# Reading the interface between a minibinder and a PhoU family protein

A single tyrosine sits among the alanines, valines and isoleucines of this largely helical site, with charged side chains scattered around them. The target is a phosphate signaling complex PhoU family protein from Mycobacteroides abscessus, and the binder is a two-helix minibinder of 64 residues. Nothing here is measured: every structure and every effect on binding is a computational prediction.

Target sequence: MLALQAPVASELRAVVATIHIVGNIDRMAGLAANVGRMALRESPRVTLPGDVRDLVVEMSLAAGHSAQNARCAIERGDPLFARQMEQEDGRMNILHRELFEVVMQPRWPHGCAAAADLVLIGRFYERFADHAVDIARQVYFQATGDHMAPLPQSH

Starting binder: MKDKKLLKKADELLDKIVKKKEKIIKKASKLDYKEFYKLISEYFDVAVEHLKLVQKIQAEKKKK

Co-folded model of the target and the binder:
């Protein structure tokens, strides 16, 4: 029986990154299912308010860009691209905050069911993008041996 | 009508997402990193297509 050599540092980083990436992929699949289910419920019996619908569409586009960027980060294996992707994810966070502020306004006129649906949809899109960014962090970690600093908190 | 066709396609894309996720998890246990990353790239292609379809459904409701 041949004994296998112990992993080198880069191979160990690949194992750690793989574990994290698998978790993100599993979560993103569930979030995609939740978003798809909400689209079914939104069809003809439940409608989003028009101005709020624009925010939801923009969040959907931002989530798609995050998935495309995560794919590019993996294909390139480039830590500088992964860093830039995290910096660019700020649009999703802005959109999510804007949606939440609209829904939580004191005189929200569309009822509790619509508010609850929008909170869920907003969270699903934001979490989907966040997992895509986390995959990019794993690419950074695999390439450099360091963890990417989180984006600064917005206050 | 038109929403029904789009919703069926969204379900088919979601099924593909789930199947590719399961294959990715299986390949992770074998530490075949080249194939693992190739499968993740394919997963994201399907995920992007699914999100574009959901966006189209949501945008069409806006116009009504």
């Amino acid at each position: 029986m041949l004994a296998l050599q112990a992993p080198v540092a880069s191979e160990l980083r690949a194992v750690v990154a793989t574990i994290h990436i698998v978790g993100n992929i599993d979560r993103m699949a569930g979030l995609a299912a939740n978003v798809g289910r909400m689209a079914l419920r939104e069809s003809p019996r439940v409608t989003l308010p028009g101005d709020v619908r624009d925010l939801v569409v923009e969040m959907s586009l931002a989530a798609g860009h995050s998935a495309q960027n995560a794919r590019c980060a993996i294909e390139r294996g480039d830590p500088l691209f992964a860093r830039q992707m995290e910096q660019e994810d700020g649009r999703m966070n802005i959109l999510h905050r804007e949606l939440f502020e609209v829904v939580m306004q004191p005189r929200w006129p569309h009822g509790c069911a619509a508010a609850a649906d929008l909170v869920l949809i907003g969270r699903f899109y934001e979490r989907f993008a966040d997992h895509a960014v986390d995959i990019a962090r794993q690419v950074y970690f695999q390439a450099t041996g360091d963890h990417m600093a989180p984006l600064p908190q917005s206050h | 009508m038109k929403d029904k066709k789009l919703l069926k396609k969204a379900d088919e894309l979601l099924d593909k997402i789930v199947k590719k996720k399961e294959k990715i998890i299986k390949k992770a246990s074998k530490l075949d990193y080249k194939e693992f990353y190739k499968l993740i790239s394919e997963y994201f292609d399907v995920a992007v297509e699914h999100l574009k379809l959901v966006q189209k459904i949501q945008a069409e409701k806006k116009k009504k």

At the start, the binder's first helix touches the target from L40 to V22, while its second supplies most of the contacts. Binder F44 lies among target I25, M28, A67, A70, R71 and I135, and binder Q58 hydrogen bonds to the tyrosine, Y125. Each variant is built on the running best and compared with it. Changes always refer to binder positions.

## Variant 1

Predicted effect on affinity of L to K at position 7 and Y to F at position 43: beneficial. Binder K7, in the first helix, keeps the leucine's contact with target L40, as lysine's long carbon chain allows. In the second helix, F43 gives up the tyrosine's hydrogen bonding to the backbone of target I25 and A29, but stays against both and adds M28.

A plain ring may suit this nonpolar patch, though neither change is tested alone. The pair is carried forward.

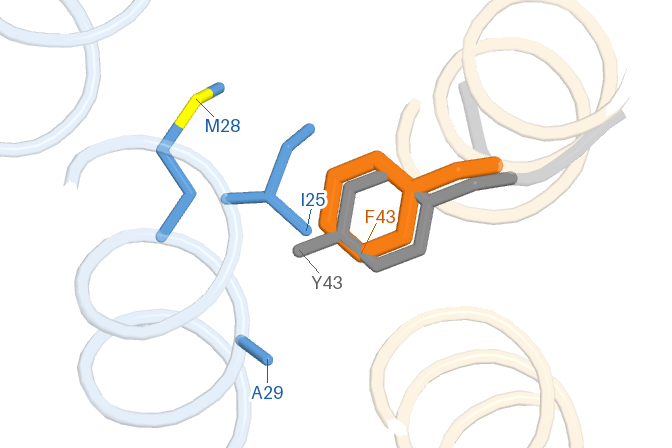
Y to F at position 43 beside target I25, M28 and A29, with the old side chain gray, the new one orange and target residues blue. These views use one predicted model apiece and draw its polar contacts as dashes; the text counts only contacts that most of the models share.

## Variant 2

If the binder undergoes A to R at position 10, F to M at position 43 and V to T at position 48, its complex is predicted to form far less readily. No reliable bound arrangement emerges, so the new contacts are unknown.

In the running best, binder A10 touches target L40, F43 covers I25, M28 and A29, and V48 meets Q68. Arginine could crowd the first spot, and flexible methionine may be a poor substitute for a flat ring. All three changes are dropped.

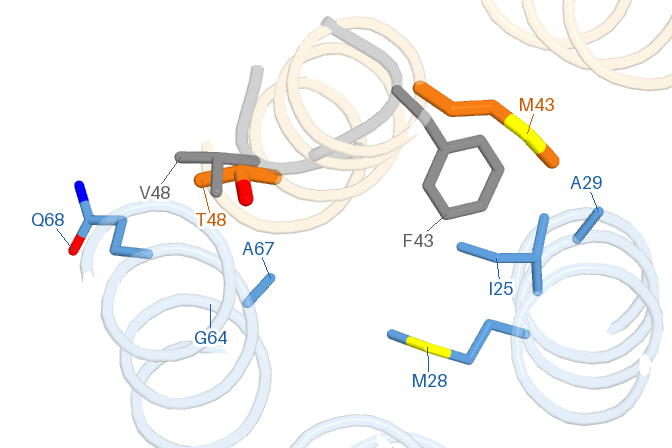
F to M at position 43 and V to T at position 48, overlaid on the earlier pose near target I25, M28, A29 and Q68.

## Variant 3

Modelling A to Q at position 47, V to E at position 48 and V to L at position 54 suggests poorer binding. Binder A47 only grazes target F128, whereas Q47 rests against it and hydrogen bonds to the M28 backbone. Binder E48 adds target A67 and a salt bridge with R71, and L54 extends from target V35 to G36.

These richer contacts do not explain the loss. Taking polar groups out of water may cost more than the new bonds repay. The running best stands.

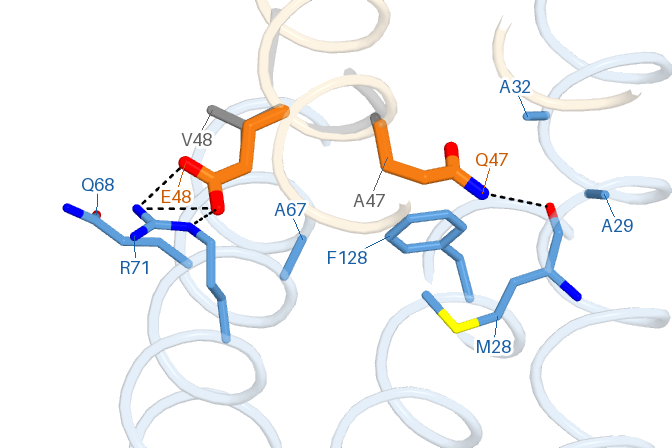
V to E at position 48 and A to Q at position 47, with target M28, Q68, R71 and F128.

## Variant 4

Here L to M at position 14 and Y to N at position 33 keep predicted binding about steady. Binder M14 retains the contact with target A33 and reaches G36, while the short N33 loses the tyrosine's touch on target A14.

Either both positions are tolerant or a gain offsets a loss. Neither change is kept.

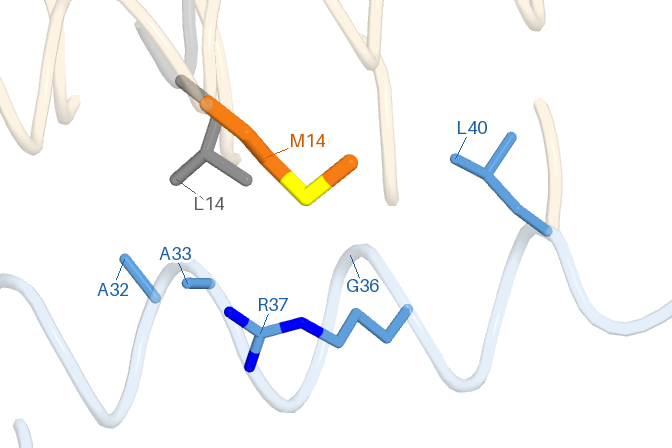
L to M at position 14 near target A33 and G36.

## Variant 5

Effect on affinity of K to E at position 21, F to Y at position 43 and Q to A at position 55: little or none expected. Binder K21 forms a salt bridge with target D26, and E21 puts a like charge there instead. Binder Y43 regains its backbone hydrogen bonding but leaves target M28. Binder A55 keeps L61 while losing V57 and S60.

The tolerated charge reversal suggests that the salt bridge is dispensable, at least in this combination. The running best is unchanged.

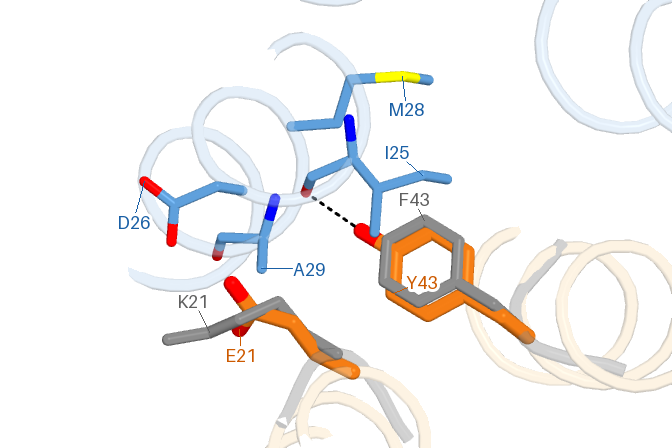
K to E at position 21 and F to Y at position 43, with target I25, D26, M28 and A29.

## Variant 6

With L to A at position 51, Q to Y at position 55 and Q to E at position 58, the complex is expected to form far less readily. The binder finds no convincing placement.

All three positions lie along one face of the second helix. In the running best, L51 meets target A63 and F128, Q55 lies along V57, S60 and L61, and Q58 bonds to Y125. Alanine may leave a hydrophobic gap, but the new ring and charge could also contribute. The variant is set aside.

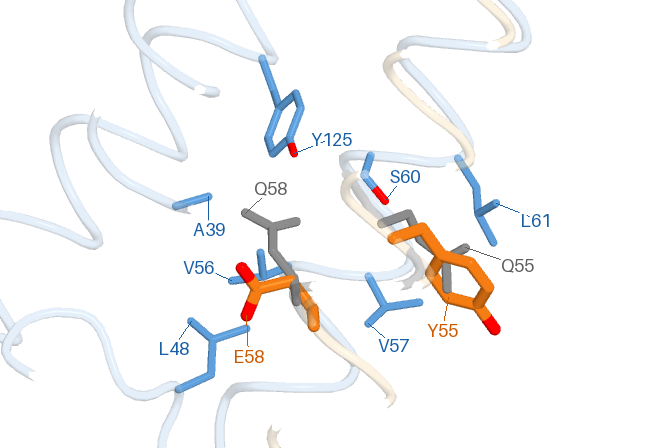
Q to E at position 58 and Q to Y at position 55, near target V57, S60, L61 and Y125.

## Variant 7

Evaluating V to T at position 48, A to I at position 59 and K to G at position 62 suggests better binding. Threonine has nearly valine's shape, and binder T48 keeps the contact with target Q68 while adding a hydrogen bond to it. Binder I59 settles against target V57, where alanine only brushes R53. Binder G62 replaces a lysine lacking any stable contact, and its backbone bonds to target R53.

Each change plausibly helps, and all three enter the running best. T48 also appears in variant 2, which suggests that the loss there comes from its companions.

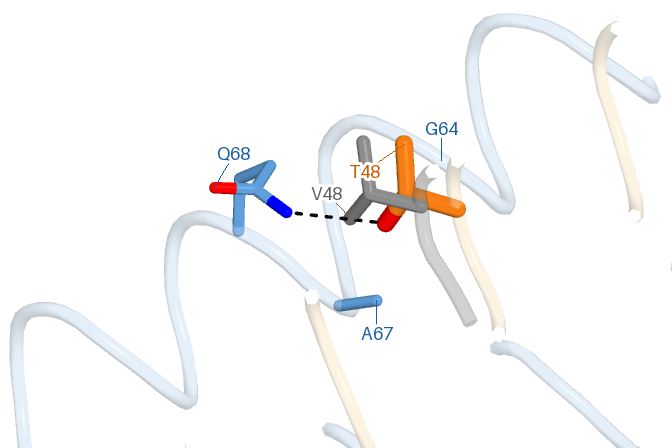
V to T at position 48 beside target G64, A67 and Q68.

## Variant 8

Here S to A at position 41, Q to F at position 55 and K to V at position 61 lower predicted binding. Binder A41 loses serine's hydrogen bond to target E75 and nearly all contact with R71. Binder F55 spreads from target V57 onto V56 and S60. Binder V61 still touches target R45, without the charge repulsion, but loses lysine's bonding to the A39 and R41 backbone.

The lost polar contacts may outweigh the added surface, or the ring may fit awkwardly. Nothing is carried forward.

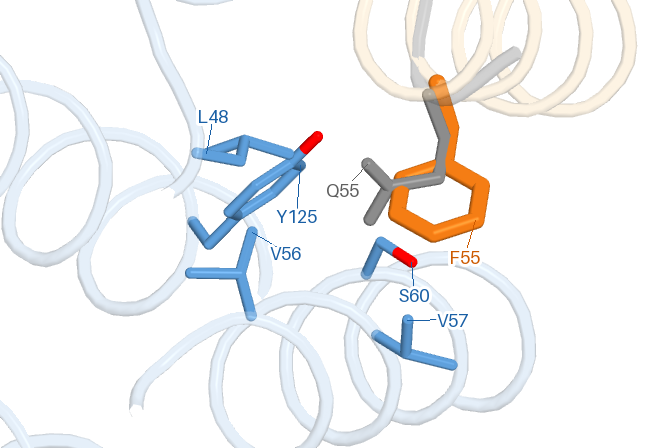
Q to F at position 55 with target V56, V57 and S60.

## Variant 9

Predicted effect on affinity of A to V at position 28, L to A at position 51 and I to Y at position 57: strongly detrimental. No trustworthy complex is available to inspect.

Beforehand, binder A28 skims target T18 and V22, and binder I57 touches target A39, so larger residues could crowd either place. Shortening binder L51 again removes the carbons that reach target A63 and F128. This repeat of variant 6's outcome casts suspicion on A51 without isolating it. The running best stands.

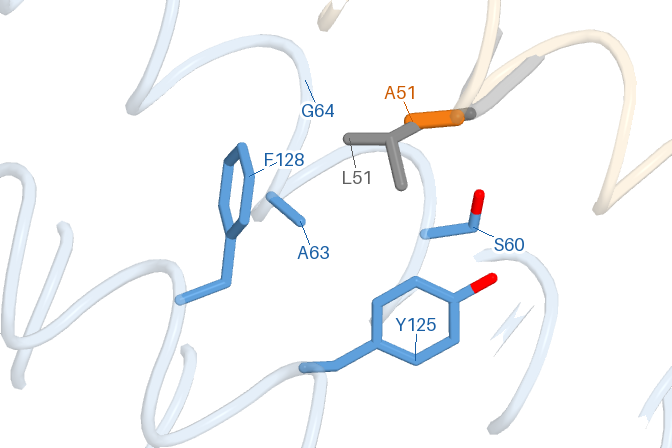
L to A at position 51 near target A63, Y125 and F128.

## Variant 10

If the binder undergoes Y to H at position 33, K to N at position 61 and K to E at position 64, its complex is predicted to form about as readily. Binder H33 makes only faint contact with target A14. Binder N61 removes the positive charge beside target R45 and bonds to the backbone of A39 and V46, rather than A39 and R41. The previously unengaged binder terminus now touches target T47 through E64.

These exchanges near the ends of the interface appear to balance, and none is kept.

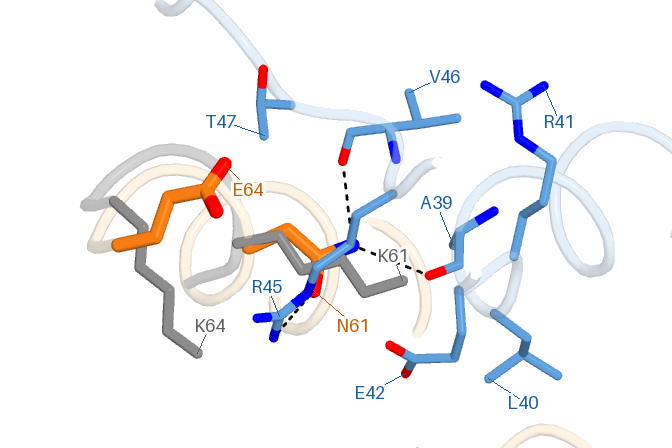
K to N at position 61 and K to E at position 64, with target A39, R45, V46 and T47.

## Variant 11

Modelling D to K at position 11, L to V at position 51 and I to L at position 59 points to poorer binding. Binder K11 leans on target L40, which aspartate hardly reaches. Binder V51 keeps target F128 but trades A63 for S60, and L59 moves from target V57 to R53.

Valine may be too short to fill leucine's place, consistent with the alanine variants, although the lost V57 contact could matter too. The changes are dropped.

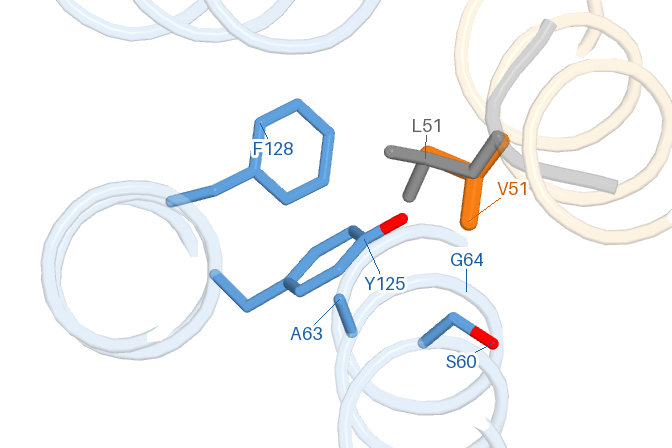
L to V at position 51 among target S60, A63 and F128.

## Variant 12

Here K to E at position 16, Q to E at position 58 and G to S at position 62 leave predicted binding roughly level. Binder position 16 has no lasting target contact either way. Binder E58 keeps target A39 but loses L48 and the hydrogen bond to Y125. Binder S62 touches target R53 in place of glycine's backbone bond.

The Y125 bond therefore looks dispensable in this setting, and E58 alone is unlikely to explain variant 6. The running best is unchanged.

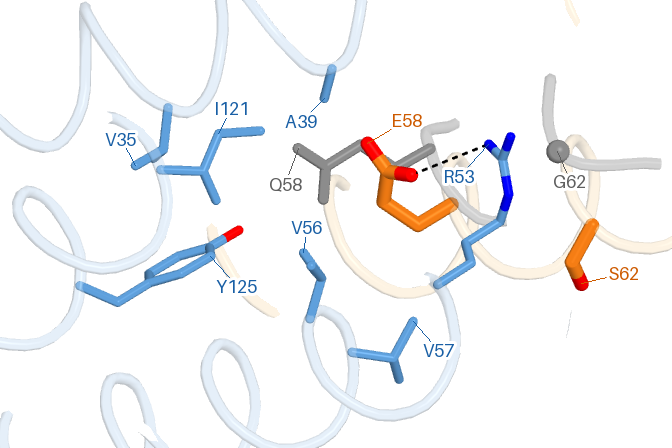
Q to E at position 58 and G to S at position 62, with target A39, R53 and Y125.

## Variant 13

Expected effect on affinity of K to Y at position 21, I to V at position 24 and Q to L at position 58: strongly detrimental. Binder Y21 keeps contact with target I25, D26 and A29, but the D26 salt bridge becomes a hydrogen bond. Binder V24 loses a marginal touch on target I25, and L58 loses target L48 and Y125.

Variants 5 and 12 tolerate losing the salt bridge and the Y125 bond, so neither loss alone explains this drop. Bulk at position 21 or a nonpolar group near Y125's hydroxyl may be responsible. The variant is set aside.

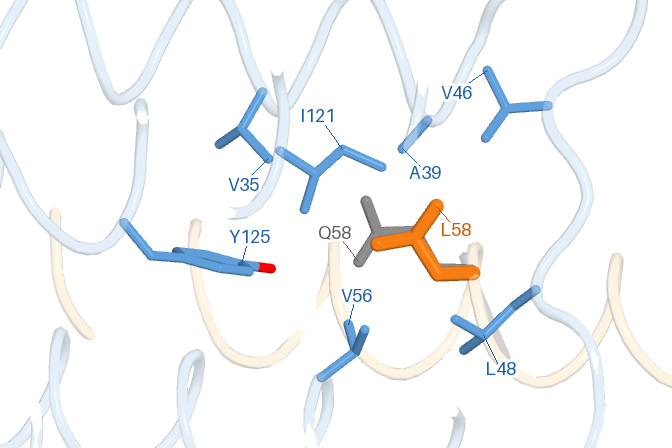
Q to L at position 58 near target A39, L48 and Y125.

## Variant 14

With I to K at position 25, Q to R at position 55 and K to F at position 61, the complex is predicted to form more readily. Binder K25 makes firmer contact with target V22 than isoleucine does. Binder R55 extends from target V57 across S60 and L61, hydrogen bonding to S60. Binder F61 gives up lysine's backbone bonding but rests against target R45 without repelling it.

An aromatic ring can pair favorably with arginine. Charge removal alone seems insufficient, since the V61 and N61 variants bring no gain. Credit remains shared, and all three changes join the running best.

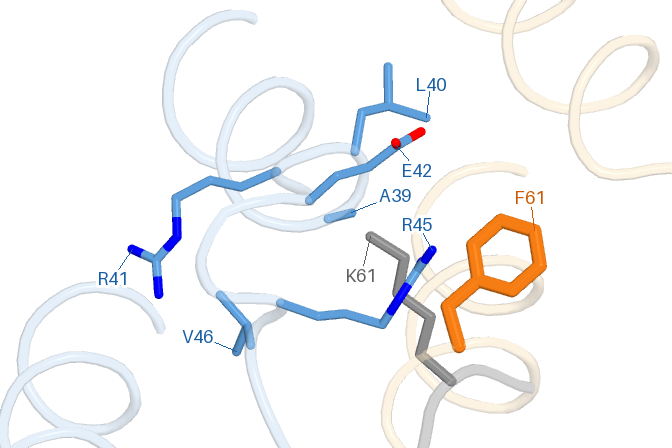
K to F at position 61 beside target A39, R41 and R45.

## Variant 15

Evaluating L to Q at position 14, Y to N at position 37 and Q to E at position 58 suggests much poorer binding. Binder Q14 stays on target A33 and bonds to its backbone. Binder N37 keeps target I74 but loses I21 and the hydrogen bond to Q142, while E58 retains the bond to target Y125. Elsewhere, binder F36, A47 and L51 each lose contact with part of the target.

Since E58 is tolerated in variant 12, the likelier cause is lost hydrophobic surface at position 14, position 37 or both. The running best stands.

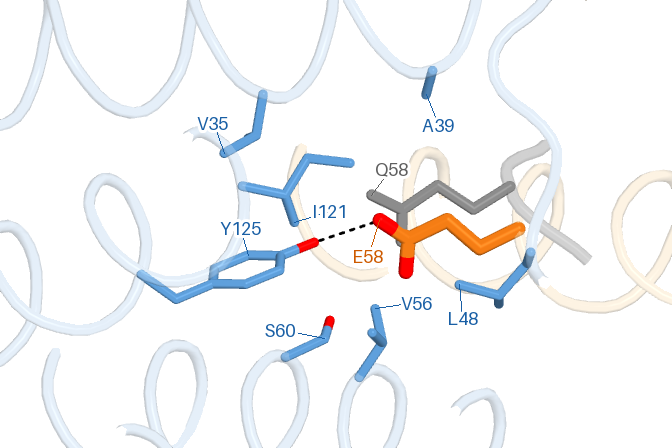
Q to E at position 58 near target A39, L48 and Y125.

## Variant 16

Here Y to Q at position 33 and S to M at position 41 hold predicted binding about steady. Binder Q33 exchanges contact with target A14 for a hydrogen bond to Q142. Binder M41 loses the bond to target E75 but lies across R71, I74 and E75.

Methionine's added surface may compensate in a way that alanine in variant 8 cannot. Neither change is kept.

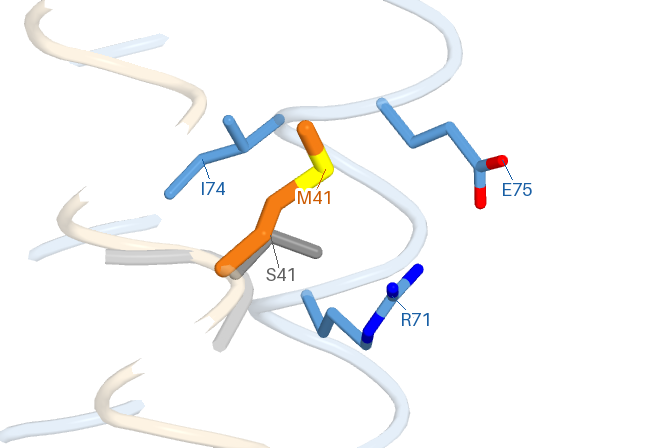
S to M at position 41 with target R71, I74 and E75.

## The resulting design

The best design overall is variant 14, which includes the changes from variants 1 and 7. Its interface is modelled with confidence, and its predicted binding is far better than the starting binder's.

Final binder: MKDKKLKKKADELLDKIVKKKEKIKKKASKLDYKEFYKLISEFFDVATEHLKLVRKIQIEFGKK

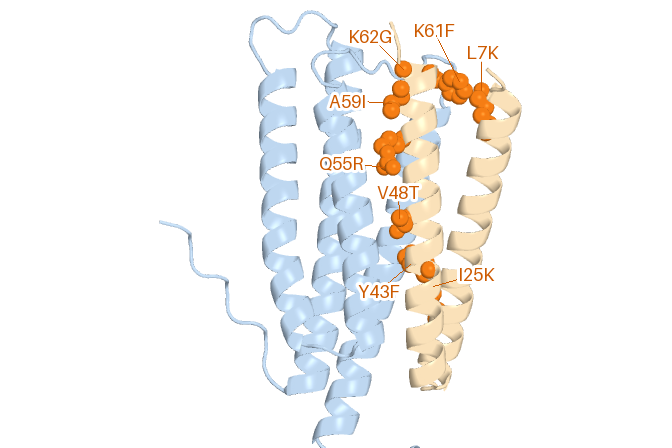
The final complex, with the target pale blue, the binder pale orange and the side chains that differ from the start as orange spheres.

## What this target wants

The predictions favor a long hydrophobic face on the binder's second helix. Binder F36, Y37, I40, F43 and F44 cover the region around target I21, I25, M28 and I74, while L51 reaches target A63, Y125 and F128. Of these, F36, I40 and F44 are never varied, so their importance is inferred from contacts. Position 43 accepts phenylalanine or tyrosine, and first-helix position 14 accepts leucine or methionine against target A33.

Along this face, the predictions favor binder T48 bonding to target Q68, D45 pairing with R71 and R55 reaching S60. Toward the binder's end, they favor I59 against target V57, an aromatic F61 beside R45 and a G62 backbone bond. Binder position 33 tolerates several polar replacements.

The predictions argue against shortening binder L51, making L14 and Y37 polar together, and placing a ring at position 55. These changes only appear in combination, so each is a caution rather than a rule. Extra hydrogen bonds or salt bridges do not by themselves ensure stronger predicted binding.